The target is a nitroreductase from Chryseobacterium: MELIKNLKWRYAVKKYSDEQVSEDKVDQIVEAINLTASSCGIQPYRMFVITNPEVRQRLGEGSFNAQIHASSHLLVFAGFNEITSDYISDYVLMMEQQRNLENGALNVLKDTLIDYFSPQTTEQNTIWSDKQAYIGLGTALIAAAELKVDATPMEGLIRNCLMKF

The starting design is a 78-residue minibinder: SPFFSRPHRPTFRIDDNLENPDNREALIELAEAFADYYLDNADDPEEKEAVAEIAEGLLKLLDGSGGELLDWLRRRLQ

This is the structural model for those sequences.
């Protein structure tokens, strides 16, 4: 199984490499993240691909991980602290449009999701969203291994998972 | 959050061109993520201060006419 071979490569990587990560490989990792499975499909997080050196420097200074600004690419996954009815409505509308359904065709799903999240606290929303973001990080690590990109996962101050190349 | 007006696109890029409106929006979204952490989850005063400094520092990268964004952030963090 090629996936196991790629993961063995990732596990064994200890060598320094001066090879730069191509933007084509970064684009493929981003696409894999966009296709990540999420509970109900809603992906309650944002992922930032950061190459700007001043932004990476600011994040490195405040995160107590000075090595963050040394990377060429920093990926930040940030889970939502609130899963709003507006977000759920926008998600369901997108599903209706992608399936060529009339607006409102999926109102039962929409109402079910709103009812599921409405009694939850900010802390409960945050924990649930962070779990989904870690699924995205896991997908990114698998994609990086397939592309032979040396990627390091980390936890940050904003309940994010970080990946640097 | 007004910064989540683009549903179902979980990824943003922040490259060297901060004049690009998409990069500026992404940087504001990132700063808001830090502000949200400050308000809702950090119990350690030193950690809260570090997170607020990150959010402010990110918004200061958006040219010197960005005082409205810094004012918005400071009100949010109160």
């Amino acid at each position: 199984m090629e996936l196991i071979k790629n993961l063995k490569w990732r596990y064994a990587v200890k060598k320094y490499s001066d090879e730069q990560v191509s933007e084509d490989k970064v684009d493929q990792i981003v696409e894999a993240i966009n296709l990540t499975a999420s509970s109900c499909g809603i992906q309650p997080y944002r992922m930032f691909v950061i190459t700007n050196p001043e932004v990476r420097q600011r994040l490195g200074e405040g995160s107590f991980n000075a090595q963050i600004h040394a990377s060429s690419h920093l990926l930040v996954f940030a889970g939502f602290n609130e899963i709003t009815s507006d977000y759920i409505s926008d998600y369901v509308l997108m599903m209706e449009q992608q399936r060529n359904l009339e607006n409102g065709a999926l109102n039962v799903l929409k109402d079910t999701l709103i009812d599921y999240f409405s009694p939850q606290t900010t802390e409960q929303n945050t924990i649930w969203s962070d779990k989904q973001a870690y699924i995205g990080l896991g997908t990114a690590l698998i994609a990086a291994a397939e592309l032979k990109v040396d990627a390091t996962p980390m936890e940050g101050l904003i309940r994010n998972c970080l990946m640097k190349f | 959050s007004p910064f989540f007006s683009r549903p179902h696109r979980p990824t943003f890029r922040i490259d060297d061109n901060l004049e690009n409106p998409d990069n500026r929006e992404a940087l504001i979204e990132l700063a808001e993520a830090f502000a949200d952490y400050y308000l809702d989850n950090a119990d350690d005063p030193e950690e809260k201060e570090a997170v607020a400094e990150i959010a402010e520092g990110l918004l200061k990268l958006l040219d010197g006419s960005g005082g409205e964004l810094l004012d918005w952030l400071r009100r949010r963090l109160q």

A binder strand pairs with the target's backbone from Met47 to Asn52, while two binder helices cover a hydrophobic patch including target Phe48, Val55, Leu59 and Ile158. All structures and outcomes here are computed, not measured. Substitutions are made in the binder, always on the running best, initially the starting design.

## Variant 1

Q: With p.Ala26Val/p.Asp36Leu, would the binder hold the target more firmly?

A: No, far less firmly, by prediction. Binder Ala26 originally grazes target Phe48, and binder Asp36 rests against target Asn81. The variant cannot be placed reliably, and either substitution could be responsible.

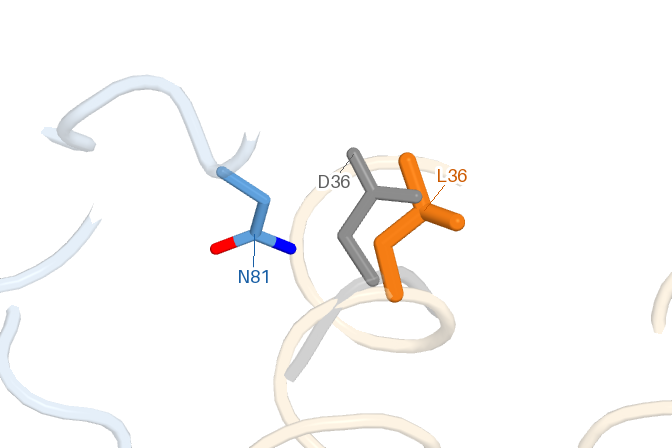
Binder p.Asp36Leu beside target Asn81, with the old side chain gray, the new one orange and the target blue. These views use one predicted model apiece and draw its polar contacts as dashes; the text follows the consensus of the predictions, so the two can differ.

## Variant 2

Q: What does p.Ala26Leu/p.Ala50Pro do to affinity?

A: It sharply lowers predicted affinity. The alanines lightly touch target Phe48 and Leu157, respectively; their replacements leave no dependable binding arrangement. Leucine may crowd the interface, and proline may disrupt the second helix.

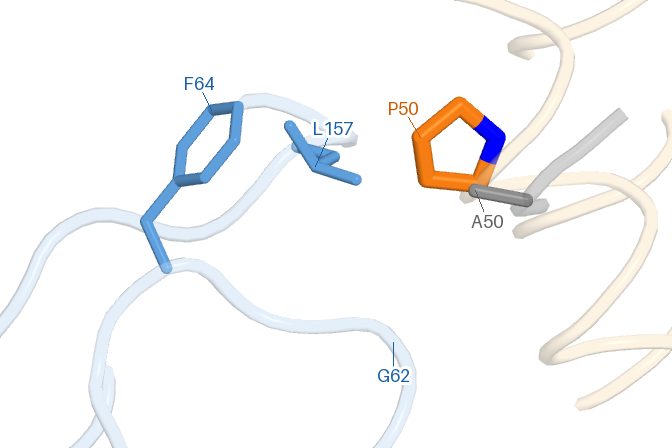
Binder p.Ala50Pro with target Gly62, Phe64 and Leu157.

## Variant 3

Q: If p.Arg13Gln/p.Phe34Leu were the only difference from the running best, would binding remain the same?

A: No, predicted binding would fall greatly. Binder Arg13 forms salt bridges with target Glu23 and Asp27, and binder Phe34 meets target Leu59 and Ile158. The new contacts are uncertain, but neutral glutamine cannot supply those bridges.

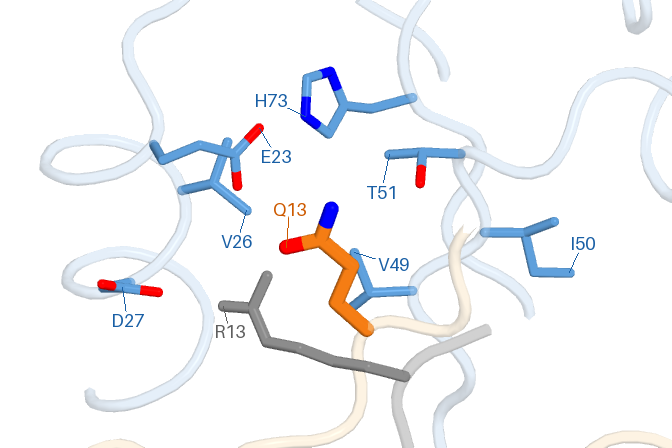
Binder p.Arg13Gln, overlaid on the earlier pose, near target Glu23 and Asp27.

## Variant 4

Q: Would p.Asp36Thr/p.Leu58Ile give a firmer hold?

A: No, the modelled hold is weaker. Binder Thr36 keeps contact with target Asn81 and adds a backbone hydrogen bond. Binder Ile58 only skims target Leu59, where leucine packed, so its different branching may fit less well.

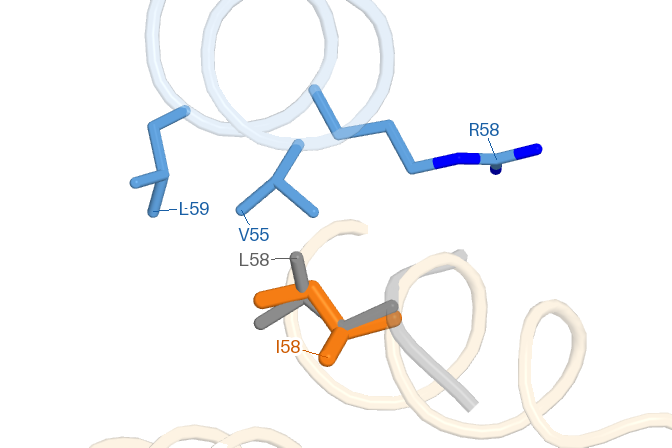
Binder p.Leu58Ile with target Val55, Arg58 and Leu59.

## Variant 5

Q: How does p.Phe4Gln/p.Leu30Tyr affect affinity?

A: Computed affinity drops steeply, with no trustworthy placement. Binder Phe4 has no steady target contact, whereas binder Leu30 nestles against target Phe48 and Leu59. Tyrosine may be too large or polar there, though its effect is not isolated.

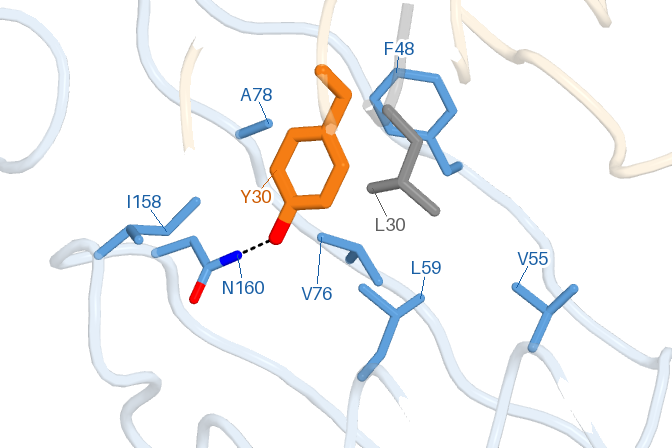
Binder p.Leu30Tyr with target Phe48, Leu59 and Val76.

## Variant 6

Q: With p.Gly57Gln alone, would binding remain the same?

A: Yes, predicted binding is about the same. Glutamine lies against target Arg58, which glycine hardly reaches, but binder Val51 loses contact with target Leu157. The two may cancel, and the substitution is not kept.

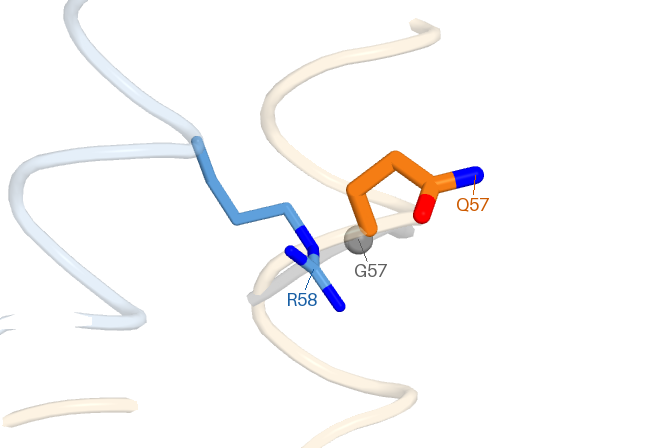
Binder p.Gly57Gln beside target Arg58.

## Variant 7

Q: Would p.Leu18Tyr make the binder hold more firmly?

A: No, it is expected to hold less firmly. This loop residue goes from brushing target Asn52 to packing and hydrogen bonding with it, while binder His8 loses target Asp90. These contacts do not clearly explain the decline.

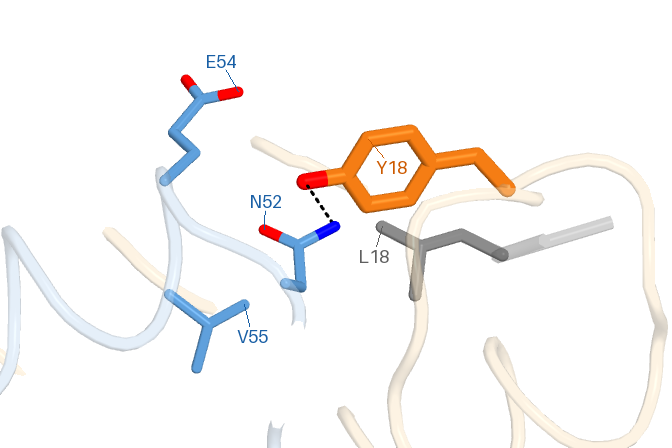
Binder p.Leu18Tyr with target Asn52, Glu54 and Val55.

## Variant 8

Q: What does p.Phe12Val/p.Leu30Glu do to affinity?

A: It greatly lowers predicted affinity, leaving the binder's position uncertain. Both original residues contact target Phe48. Valine offers less surface and glutamate brings charge to a hydrophobic patch, so either could hurt.

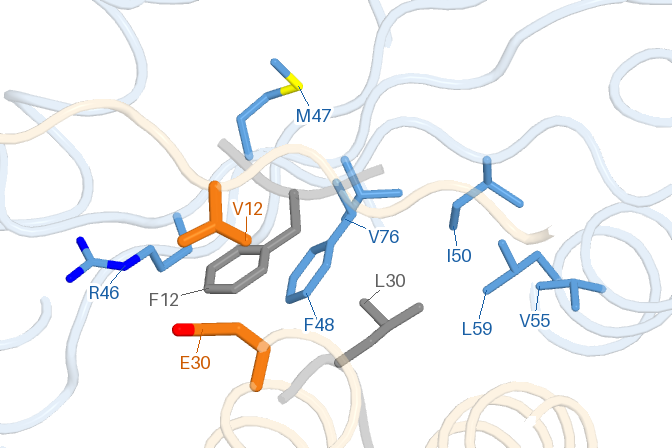
Binder p.Phe12Val/p.Leu30Glu with target Arg46, Phe48 and Leu59.

## Variant 9

Q: If only p.Glu29Asp/p.Phe34Met were introduced, would binding remain the same?

A: Yes, roughly, by prediction, and neither is kept. Binder Asp29 retains target Phe48 and adds a salt bridge to target Arg46. Binder Met34 reaches target Leu59 and Ile158 as phenylalanine does, suggesting that a ring is optional.

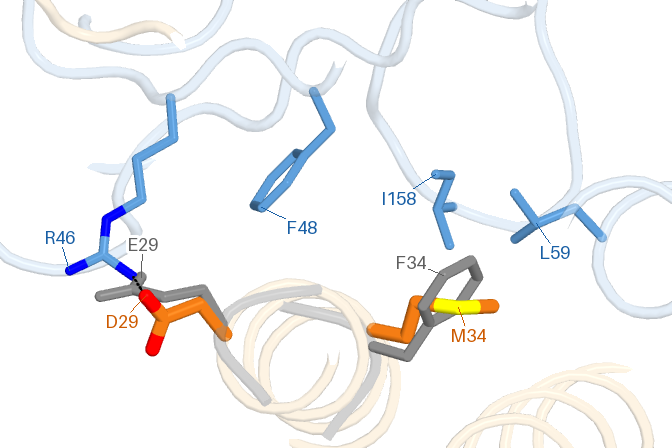
Binder p.Glu29Asp/p.Phe34Met with target Arg46, Phe48, Leu59 and Ile158.

## Variant 10

Q: With p.Arg13Ala/p.Ile54Val, would the hold be firmer?

A: No, the predicted hold is far weaker, and no reliable complex emerges. Binder Ile54 only grazes target Arg58, Leu59 and Leu157. Losing binder Arg13's salt bridges seems the likelier cause, as in variant 3, though neither variant isolates it.

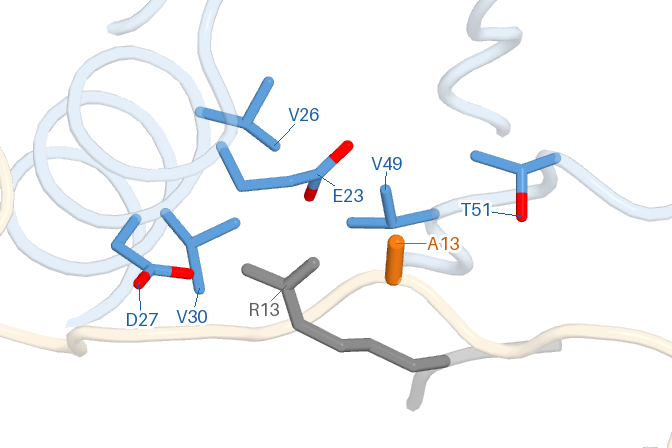
Binder p.Arg13Ala, overlaid on the earlier pose, near target Glu23 and Asp27.

## Variant 11

Q: How does p.Ala26Ile/p.Ala50Gly affect affinity?

A: Modelled affinity falls sharply, and the new contacts are unresolved. Alongside variants 1 and 2, this suggests binder position 26 has little room beside target Phe48. Glycine may also loosen the second helix.

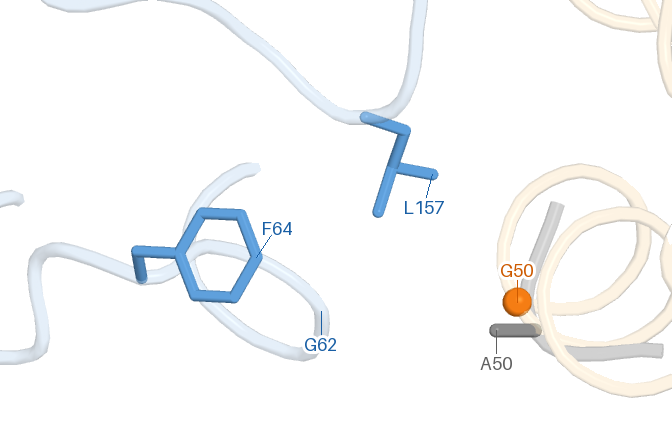
Binder p.Ala50Gly with target Gly62, Phe64 and Leu157.

## Variant 12

Q: Would binding remain the same with just p.Tyr37Val/p.Leu58Met?

A: Yes, computed binding is similar, so the starting design stays. Binder Val37 loses tyrosine's packing and hydrogen bond with target Leu157 but retains target Ile158 and Arg159. Binder Met58 still meets target Leu59. The surviving packing apparently suffices.

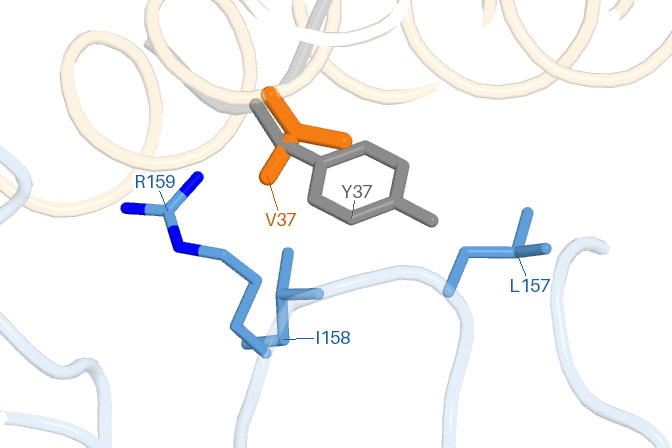
Binder p.Tyr37Val with target Leu157, Ile158 and Arg159.

## Variant 13

Q: With p.Pro10Leu, would the binder hold more firmly?

A: Yes, more firmly by prediction, and this becomes the running best. Just before the binder's strand, leucine keeps the backbone hydrogen bond to target Met47 and adds packing against target Asn34 and Tyr45. Its longer reach probably helps.

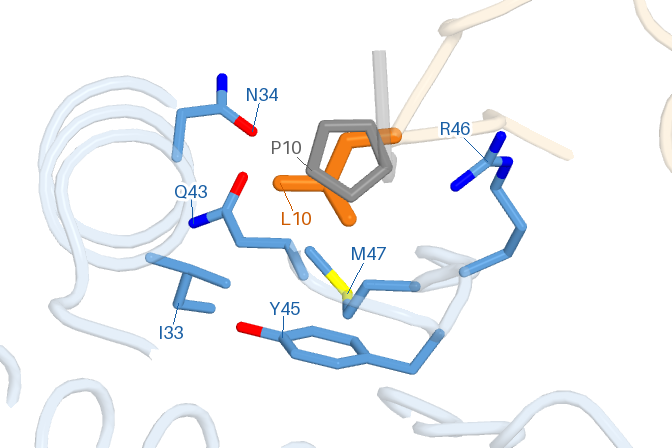
Binder p.Pro10Leu with target Asn34, Tyr45 and Met47.

## Variant 14

Q: What does p.Ile14Phe/p.Leu61Lys do to affinity?

A: It lowers expected affinity greatly, with no dependable placement. Binder Ile14 pairs with the target backbone and touches target Ile50; binder Leu61 covers target Glu54, Val55 and Arg58. Phenylalanine might disturb the pairing, or lysine might pack poorly.

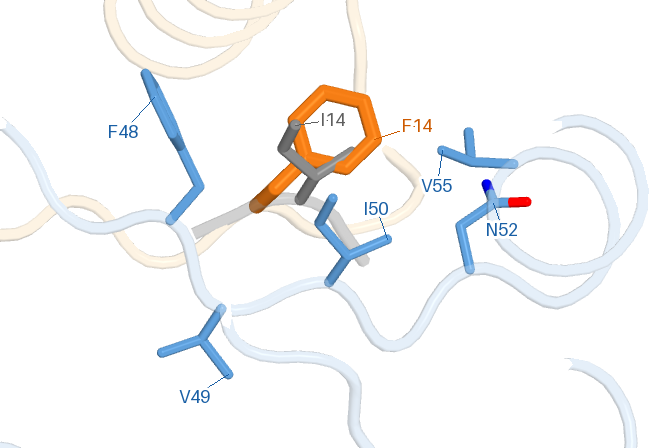
Binder p.Ile14Phe with target Val49, Ile50 and Asn52.

## Variant 15

Q: If p.Thr11Ile/p.Asp15Gly were the only difference, would binding remain the same?

A: No, predicted binding would increase, and both are kept. Binder Ile11 loses threonine's hydrogen bond to target Asn34 but may better suit hydrophobic target Val30 and Met47. Binder Gly15 keeps its backbone bond to target Asn52, while binder Ile14 and Asp16 gain backbone bonds to target Thr51 and Asn52, perhaps through glycine's flexibility. Binder Arg13 loses its bridge to target Glu23. Neither substitution can be credited alone.

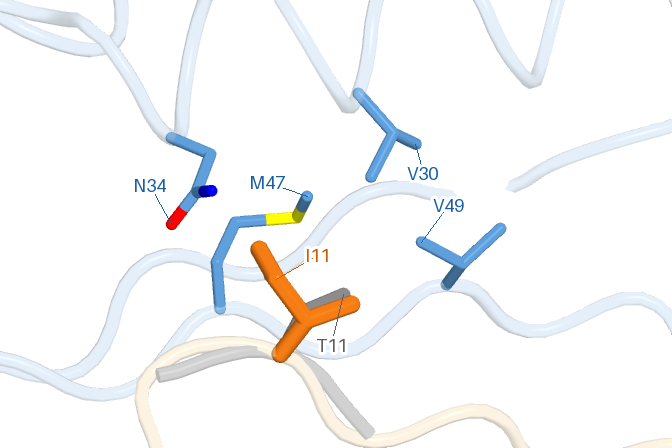
Binder p.Thr11Ile with target Val30, Asn34 and Met47.

## Variant 16

Q: Would p.Phe12Tyr/p.Leu27Val give a firmer hold?

A: Yes, the modelled hold is firmer, and both carry forward. Binder Tyr12 preserves phenylalanine's contacts, while binder Val27 makes less contact with target Val55. Binder Ile14, Leu18 and Ile54 gain packing against target Val55, Asn52 and Gly62, respectively, so the benefit may come from the interface resettling.

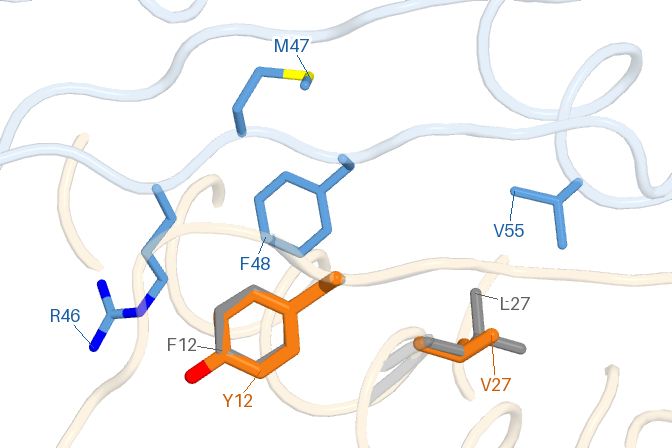
Binder p.Phe12Tyr/p.Leu27Val with target Arg46, Phe48 and Val55.

## Variant 17

Q: How does p.Ala35Leu affect affinity?

A: It lowers predicted affinity. Neither side chain at this first-helix position steadily touches the target, so contacts do not explain the loss.

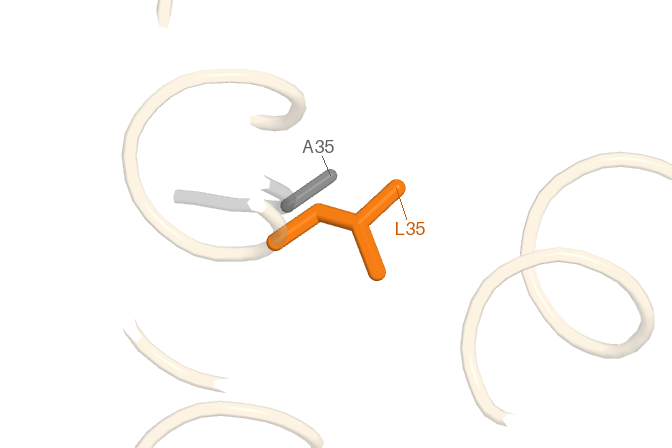
Binder p.Ala35Leu, with no target residue close enough to draw.

## Variant 18

Q: With only p.Leu10Phe/p.Leu18Phe added, would binding remain the same?

A: No, computed binding would decrease. Both phenylalanines keep the leucines' contacts, with binder Phe10 adding target Ile33 and binder Phe18 adding target Val55. The contacts leave the loss unexplained, although variant 7 also disfavors a ring at binder position 18.

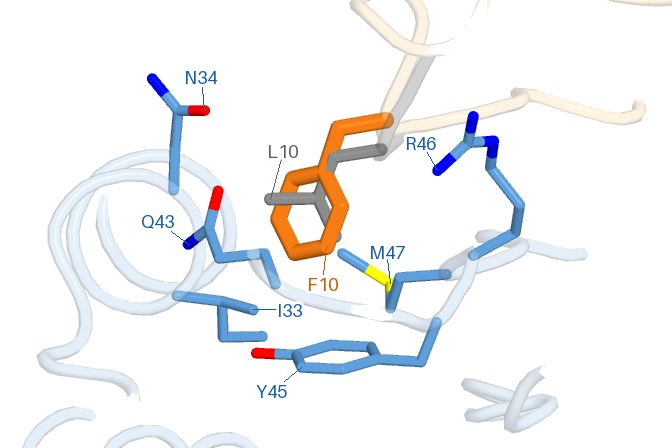
Binder p.Leu10Phe with target Ile33, Asn34, Gln43 and Tyr45.

## The resulting design

The overall best is variant 16, carrying p.Pro10Leu/p.Thr11Ile/p.Phe12Tyr/p.Asp15Gly/p.Leu27Val and predicted to bind far better than the start: SPFFSRPHRLIYRIGDNLENPDNREAVIELAEAFADYYLDNADDPEEKEAVAEIAEGLLKLLDGSGGELLDWLRRRLQ

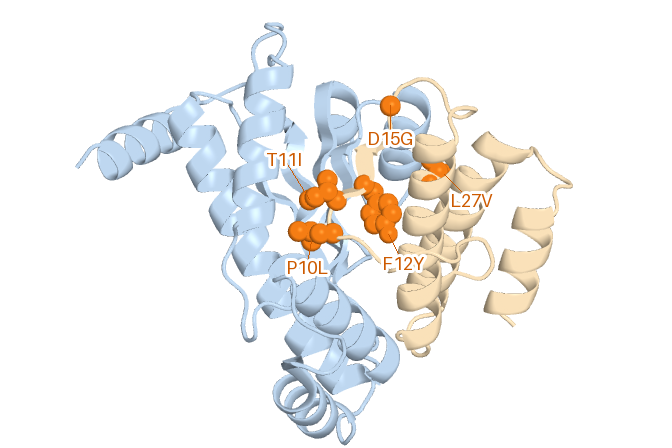
The whole final complex, with the target pale blue, the binder pale orange and substituted side chains as orange spheres.

The predictions favor a binder strand paired along target Met47 to Asn52. Leucine at binder position 10 is the one isolated gain. Binder Ile11 with Gly15, and Tyr12 with Val27, are favored as pairs. Binder Arg13 appears worth keeping opposite target Asp27, as does binder Ile14 against target Ile50.

On the binder's helices, the predictions favor hydrophobic cover for target Phe48, Val55, Leu59 and Ile158: leucine at 30 and 61, phenylalanine or methionine at 34, and leucine or methionine at 58. They argue against aromatic rings at binder position 18 and leucine at 35 and, on paired evidence only, against enlarging binder Ala26, putting proline or glycine at 50, or putting tyrosine or glutamate at 30. Extra contacts alone do not ensure better predicted binding.